Client: An arginine in a loop of the target, a winged helix-turn-helix domain-containing protein from Pseudomonadota, hydrogen-bonds to my nanobody's CDR3 backbone.

Target: MSQNQAILEYLQAGHGITALEALEEFQCLRLAARVSDLKENGHEIGDCWVEKPNGKRFKRYFLSPKQQELSV

Starting nanobody: EVQLQASGGGFVQPGGSLRLSCAASGSFSNFEIMGWFRQAPGKEREFVSAILVDDPTKSYYADSVKGRFTISRDNSKNTVYLQMNSLRAEDTATYYCAPGDDEYGSSGRDYWGQGTQVTVSS

Predicted complex (target, then binder):
């Protein structure tokens, strides 16, 4: 299963994903590039910020609520 | 713009070892993850290994290299290393180091440099 497909299926299950989760779950070093690939394939992907206790912030990506609704 | 310099590649016999280095022109402190990927001619890029910047006890490996490769970093030198042991012909590729996405969400697509060639051949 490709990283793109694995990440897509994870998002379609209603999860958001951060860079660390992509690395841990799918061995994906470059999550933003995979998200760009998925957008090129027509998926509507949004993002929001996640803050760690040390003050650093990372993007969390998710399928748009409209696309998640259609997939469920 | 951060430039990454991978070095340490070369020609080695099967079963041999090499140690790759990745040095950046800027600070690694803006990245959560640093890692290695490789690409052989005509093949897709393949994840090799990664290490967390803030917790170097957490490292990750592709199944194809697990137990043979060890990633590490020196926090004081902005340098990440990949120790490659028990090398096989299928490890032949250009090896690139790259950051993961940075903490501010920049793409980081321009962070990997020229890479270093590893050739495993009898």
């Amino acid at each position: 299963m490709s990283q793109n497909q694995a990440i897509l299926e994870y998002l379609q299950a209603g999860h958001g994903i951060t860079a660390l989760e992509a690395l841990e779950e799918f061995q994906c070093l470059r999550l933003a590039a995979r998200v760009s690939d998925l957008k090129e394939n027509g998926h509507e992907i949004g993002d929001c910020w996640v803050e760690k206790p040390n003050g650093k912030r990372f993007k969390r990506y998710f399928l748009s609520p409209k696309q998640q609704e259609l997939s469920v | 713009e951060v430039q990454l310099q991978a070095s340490g590649g070369g020609f080695v016999q099967p079963g041999g070892s090499l140690r790759l280095s990745c040095a950046a022109s800027g600070s690694f402190s803006n990245f959560e993850i640093m890692g290695w990927f490789r690409q052989a001619p005509g093949k897709e890029r393949e994840f090799v290994s990664a290490i967390l910047v803030d917790d170097p006890t957490k490292s990750y490996y592709a199944d194809s290299v697990k137990g043979r490769f060890t990633i590490s970093r020196d926090n004081s030198k902005n340098t990440v290393y990949l120790q490659m042991n028990s090398l096989r012909a299928e490890d032949t590729a250009t090896y690139y180091c790259a950051p993961g996405d940075d903490e501010y969400g920049s793409s980081g697509r321009d962070y990997w440099g020229q890479g270093t060639q590893v050739t495993v051949s009898s």

Consultant: All structures and binding outcomes here are computed, not measured. Numbering is sequential along each chain. Replaced residues are the binder's, and the residues they touch are the target's.

Client: Ile33 in CDR1 packs against Ala19, Leu23 and Leu29. Does Ile33Leu lose affinity?

Consultant: No, it gains predicted affinity and becomes the working design. Leucine keeps Leu23 and Leu29 but leaves Ala19, while binder Asp101 gains a hydrogen bond to Leu31's backbone. Shifting the branch may let CDR3 settle.

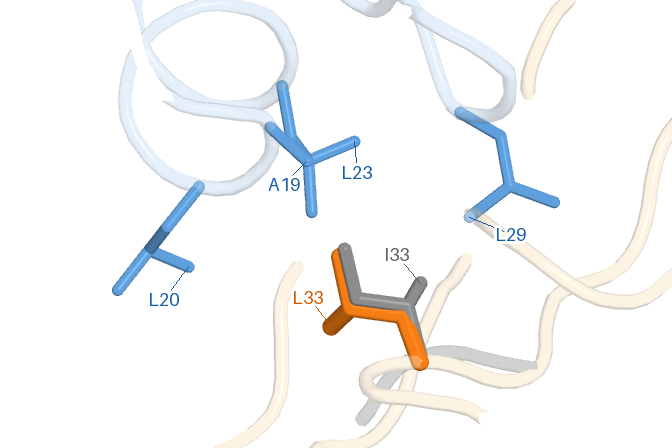
Ile33Leu near Ala19, Leu23 and Leu29, with old side chains gray, new ones orange and target residues blue. Here and below, any dashes link polar atoms that lie close in one sampled model; the text follows the consensus of the predictions, so the two can differ.

Client: Glu32 salt-bridges Lys52 and rests on Phe58, which Asp102 grazes. Does Glu32Trp/Asp102Pro favour binding or disfavour it?

Consultant: The predictions strongly disfavour it, giving no reliable pose. Losing the bridge or stiffening CDR3 could be responsible.

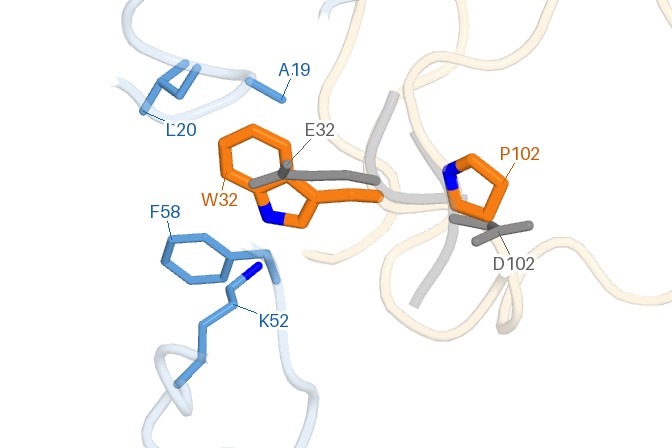
Glu32Trp/Asp102Pro near Lys52 and Phe58.

Client: In CDR1, Ser29's backbone hydrogen-bonds to Lys56, and Gly35 brushes Leu29. Is Ser29Val/Gly35Leu stronger or weaker?

Consultant: Much weaker, as modelled, with no dependable placement. Leucine may not fit where glycine sat, though valine could contribute.

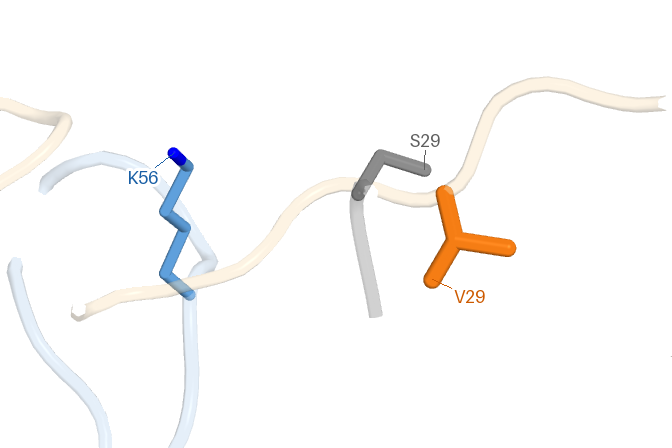
Ser29Val beside Lys56.

Client: Asp54 in CDR2 bonds to Asn54 and Lys56; Asp101 in CDR3 hydrogen-bonds to the Leu31 and Ala32 backbone. If the working design acquires Asp54Thr/Asp101Asn, which way would binding move?

Consultant: Sharply downward, most likely; the pose becomes uncertain. Both lose negative charge, which probably suits the lysine and those backbone amides.

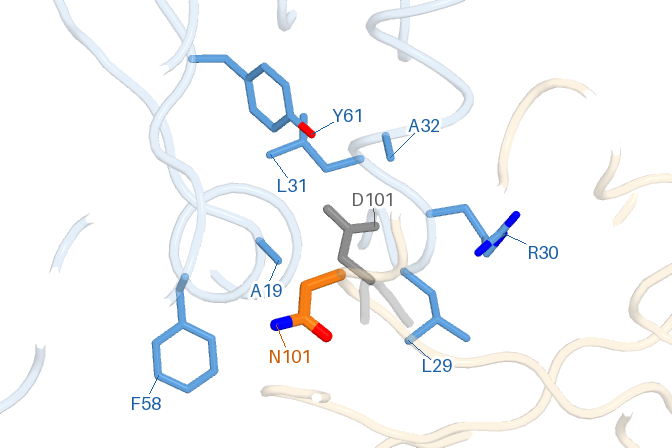
Asp101Asn near Ala19, Leu31 and Ala32.

Client: Glu32 pairs with Lys52, and Ala50 in CDR2 sits against Leu23. Is Glu32Val/Ala50Tyr an upgrade?

Consultant: No, a large predicted downgrade, without a trustworthy pose. Valine cannot form the salt bridge, and tyrosine may crowd Leu23.

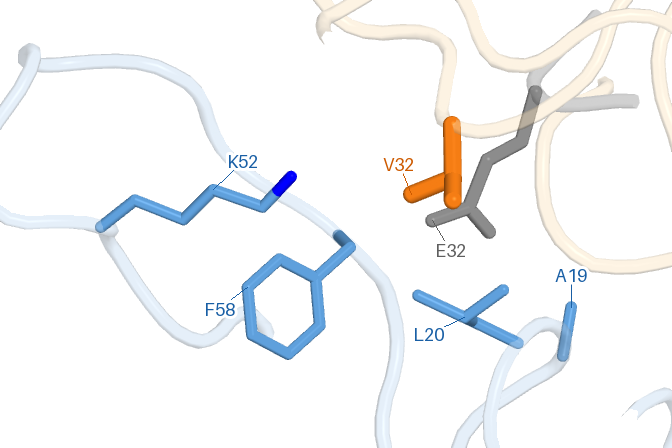
Glu32Val near Lys52 and Phe58.

Client: Leu52 in CDR2 skims Lys52, and Asp110 in CDR3 salt-bridges Arg34. Does Leu52Met/Asp110Glu disrupt association?

Consultant: No, predicted association is promoted, and both carry forward. Methionine packs on Leu20; glutamate keeps the bridge and adds packing on Arg30. Longer reach plausibly helps either. Binder Gly108 also bonds to Arg30, and binder Arg109 pairs with Asp37, though near the like-charged Arg34.

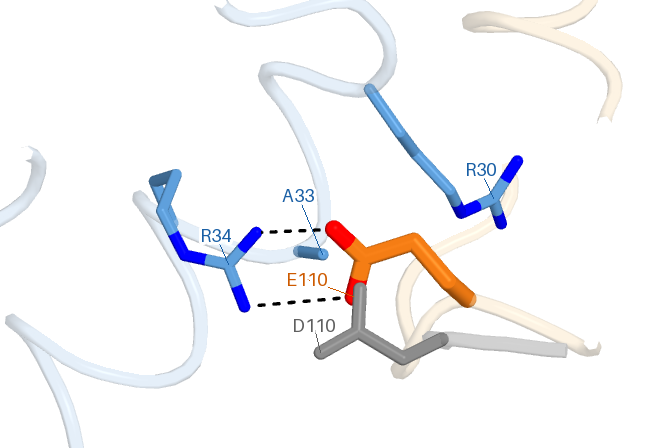
Asp110Glu near Arg30 and Arg34.

Client: Gly35 and CDR3's Pro99 lightly touch Leu29, and Pro99 also Arg30. Does Gly35Trp/Pro99Trp lose affinity?

Consultant: Yes, predicted affinity falls steeply, and no clear pose emerges. Such large rings probably cannot fit against this target loop.

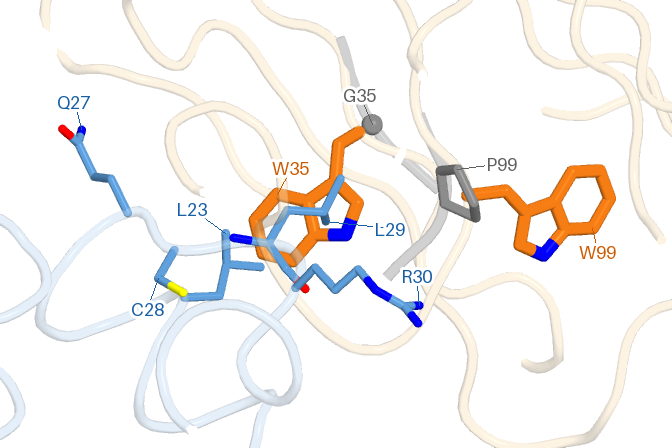
Gly35Trp/Pro99Trp laid onto the earlier pose, near Leu29 and Arg30.

Client: In CDR3, Glu103 lies against Lys56 and Phe58, and Tyr104 grazes Trp49. Does Glu103Asp/Tyr104Leu favour binding?

Consultant: It is heavily disfavoured in the model. Leucine still grazes Trp49, but the shorter aspartate keeps only Phe58. Binder Gly100 and Gly108 lose their backbone bonds to Arg30, suggesting that CDR3 shifts.

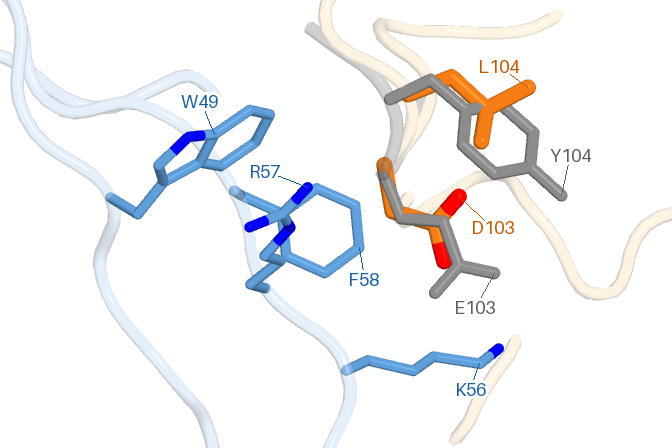
Glu103Asp/Tyr104Leu near Trp49, Lys56 and Phe58.

Client: Met34 in CDR1 just reaches Leu29, as Pro99 does Leu29 and Arg30. Stronger or weaker with Met34Phe/Pro99Lys?

Consultant: Far weaker, by prediction. Phenylalanine makes no lasting contact, and lysine only brushes Leu29. Binder Gly100 releases Arg30, and binder Glu103 leaves Lys56 and Phe58. Proline may have been shaping CDR3.

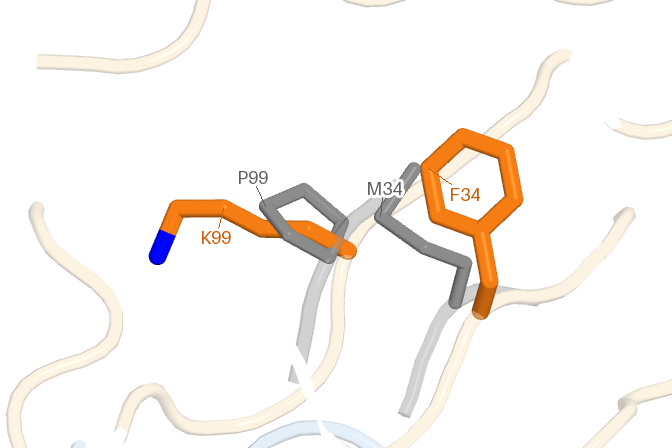
Met34Phe/Pro99Lys, with no target residue close enough to draw.

Client: Gly35 has only that faint contact with Leu29. Where would Gly35Glu alone move binding?

Consultant: Far downward, the model suggests, with no settled pose. This round isolates the position: together with the leucine and tryptophan variants, it implies little room for a side chain.

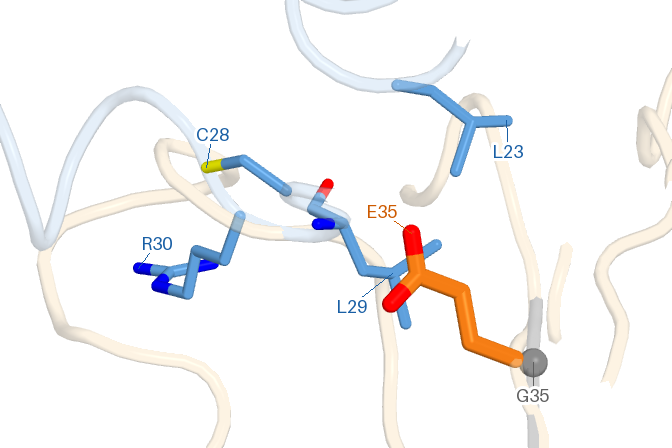
Gly35Glu laid onto the earlier pose, near Leu23 and Leu29.

Client: In CDR1, Asn30 skims Phe58, and Leu33 packs against Leu23 and Leu29. Is Asn30Lys/Leu33Ala an upgrade?

Consultant: Yes, a predicted upgrade, and both join the working design. Lysine still skims Phe58, alanine hardly meets the leucines, and binder Tyr60 loses packing on Leu20. The contacts do not explain the gain.

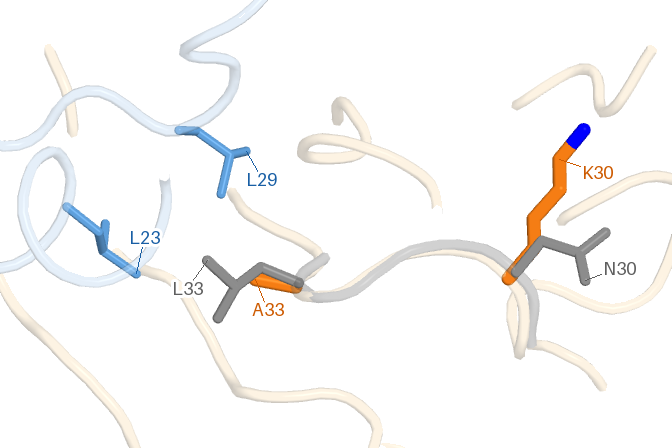
Asn30Lys/Leu33Ala, with target Leu23 and Leu29.

Client: Asp101 packs on Ala19 and bonds to the Leu31 and Ala32 backbone; Tyr104 brushes Trp49. Does Asp101Pro/Tyr104Trp disrupt association?

Consultant: Yes, severely in the prediction, leaving no credible pose. Proline's side chain cannot accept those hydrogen bonds, a plausible cause, though tryptophan may share the blame.

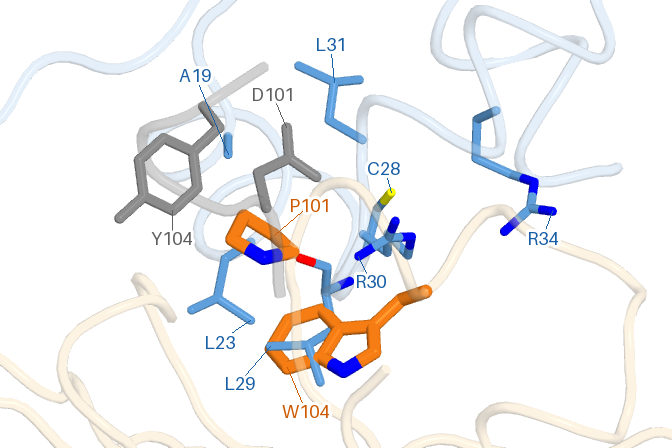
Asp101Pro/Tyr104Trp laid onto the earlier pose, near Ala19, Arg30 and Leu31.

Client: Asp102 grazes Arg57 and Phe58, while Glu110 engages Arg30 and Arg34. Does Asp102Leu/Glu110Asp lose affinity?

Consultant: Yes, much computed affinity is lost, and the pose is unresolved. Earlier designs docked with Asp110, so suspicion leans toward removing the acid at 102, near Arg57.

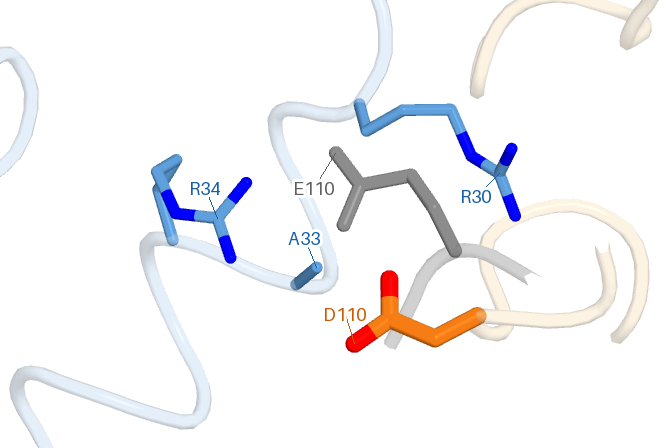
Glu110Asp near Arg30 and Arg34.

Client: In CDR3, Ser106 lightly touches Arg30 and Ala32; Arg109 now only skims Arg30, Ala33, Asp37 and Glu40. Is binding favoured by Ser106Lys/Arg109Ala?

Consultant: It is disfavoured in the model. Lysine just reaches Ala32, alanine just reaches Arg30, and binder Gly100 loses its Arg30 bond. Moving positive charge from near the target's acids toward its arginine may be costly.

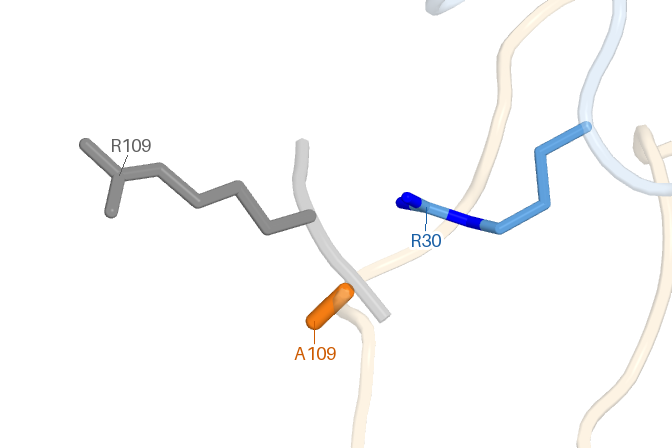
Arg109Ala near Arg30, with the old binder laid onto the new pose.

Client: Asp101 holds the Leu31 and Ala32 backbone, and Gly105 in CDR3 brushes Trp49 and Lys59. Is Asp101Tyr/Gly105Asp stronger or weaker?

Consultant: Predicted binding is much weaker. Tyrosine merely grazes Ala19 and Leu29, and the new aspartate finds no steady partner. Binder Gly100 and Glu103 also let go, perhaps because Asp101 anchored their loop.

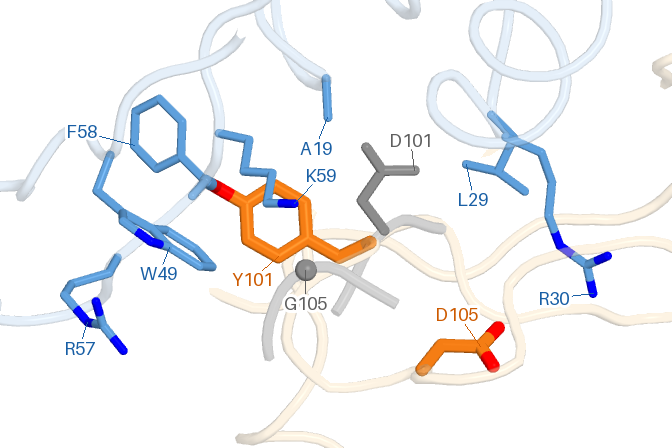
Asp101Tyr/Gly105Asp near Ala19, Leu29, Trp49 and Lys59.

Client: Gly105 lies by Trp49 and Lys59, and Gly108's backbone bonds to Arg30. Which direction would Gly105Lys/Gly108Pro take binding?

Consultant: Steeply downward, most likely. Lysine only skims Trp49, and proline packs on Ser36. Binder Arg109 takes up a backbone bond to Arg30, but binder Glu110 stops packing there. The loop may need glycine's flexibility.

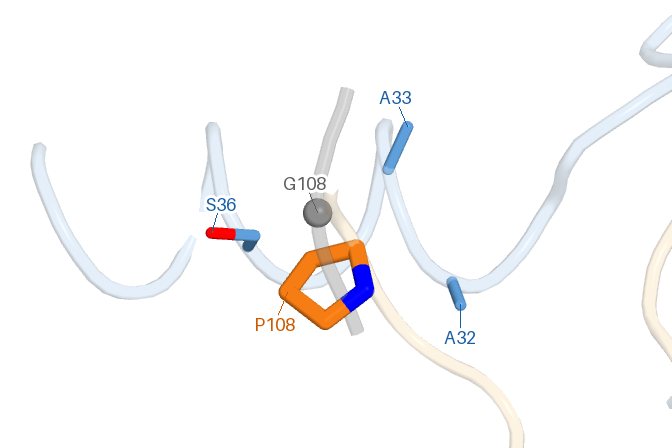
Gly108Pro near Ala32, Ala33 and Ser36.

Client: Ser29's backbone bonds to Lys56, and Glu103 rests on Lys56 and Phe58. Is Ser29Trp/Glu103Tyr an upgrade?

Consultant: No, a major computed downgrade. Tryptophan keeps the backbone bond; tyrosine hydrogen-bonds to Lys52 and packs along Lys56, Arg57 and Phe58. However, binder Glu32 loses its Lys52 bridge, which binder Asp54 takes up. Extra packing may not repay disturbed charge pairing.

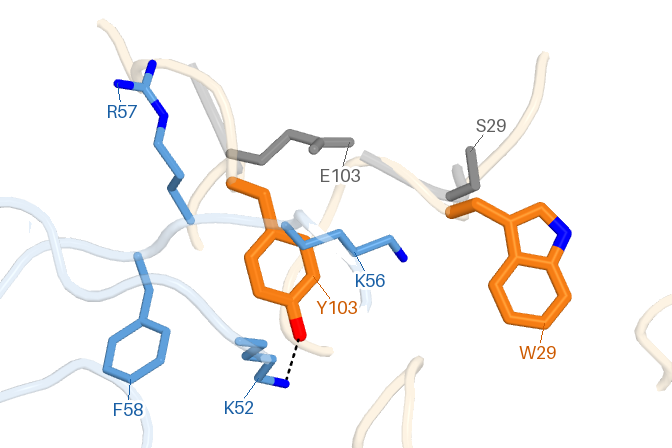
Ser29Trp/Glu103Tyr near Lys52, Lys56, Arg57 and Phe58.

Client: Gly100's backbone bonds to Arg30, and Ser106 grazes Arg30 and Ala32. Does Gly100Asp/Ser106Trp disrupt association?

Consultant: Yes, predicted association is badly disrupted, with no convincing pose. Either added bulk could crowd Arg30.

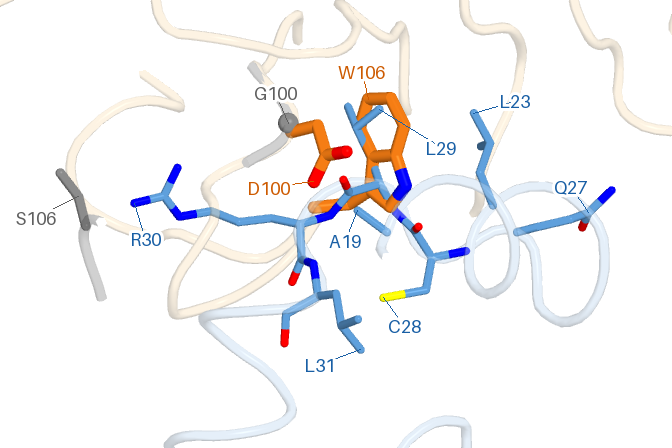
Gly100Asp/Ser106Trp laid onto the earlier pose, near Leu29, Arg30 and Leu31.

Client: Which design comes out best, and what does this target want?

Consultant: The best carries Asn30Lys/Ile33Ala/Leu52Met/Asp110Glu, with a confident modelled interface and far better predicted binding than the start.

Best design: EVQLQASGGGFVQPGGSLRLSCAASGSFSKFEAMGWFRQAPGKEREFVSAIMVDDPTKSYYADSVKGRFTISRDNSKNTVYLQMNSLRAEDTATYYCAPGDDEYGSSGREYWGQGTQVTVSS

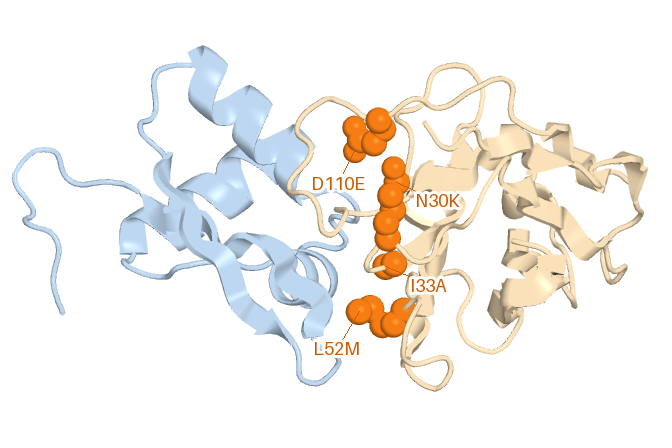
The final complex, target pale blue and binder pale orange, with side chains that differ from the start as orange spheres.

The predictions favor a CDR3 that holds target Arg30 through the backbones of Gly100 and Gly108, with Asp101 bonded to the Leu31 and Ala32 backbone. They favor binder acids facing the target's basic residues: Glu32 at Lys52, Asp54 and Glu103 at Lys56, and Glu110 at Arg34. The target's hydrophobic patch is covered by binder Met52 on Leu20, Phe37 on Leu29, and Phe47, Ala50 and Tyr60 on Leu23, while alanine suffices at binder position 33.

Above all, avoid enlarging binder Gly35. Removing those acids, replacing Pro99, or putting bulk or proline into CDR3 also looks unfavourable, though that evidence comes from paired replacements whose individual effects remain uncertain.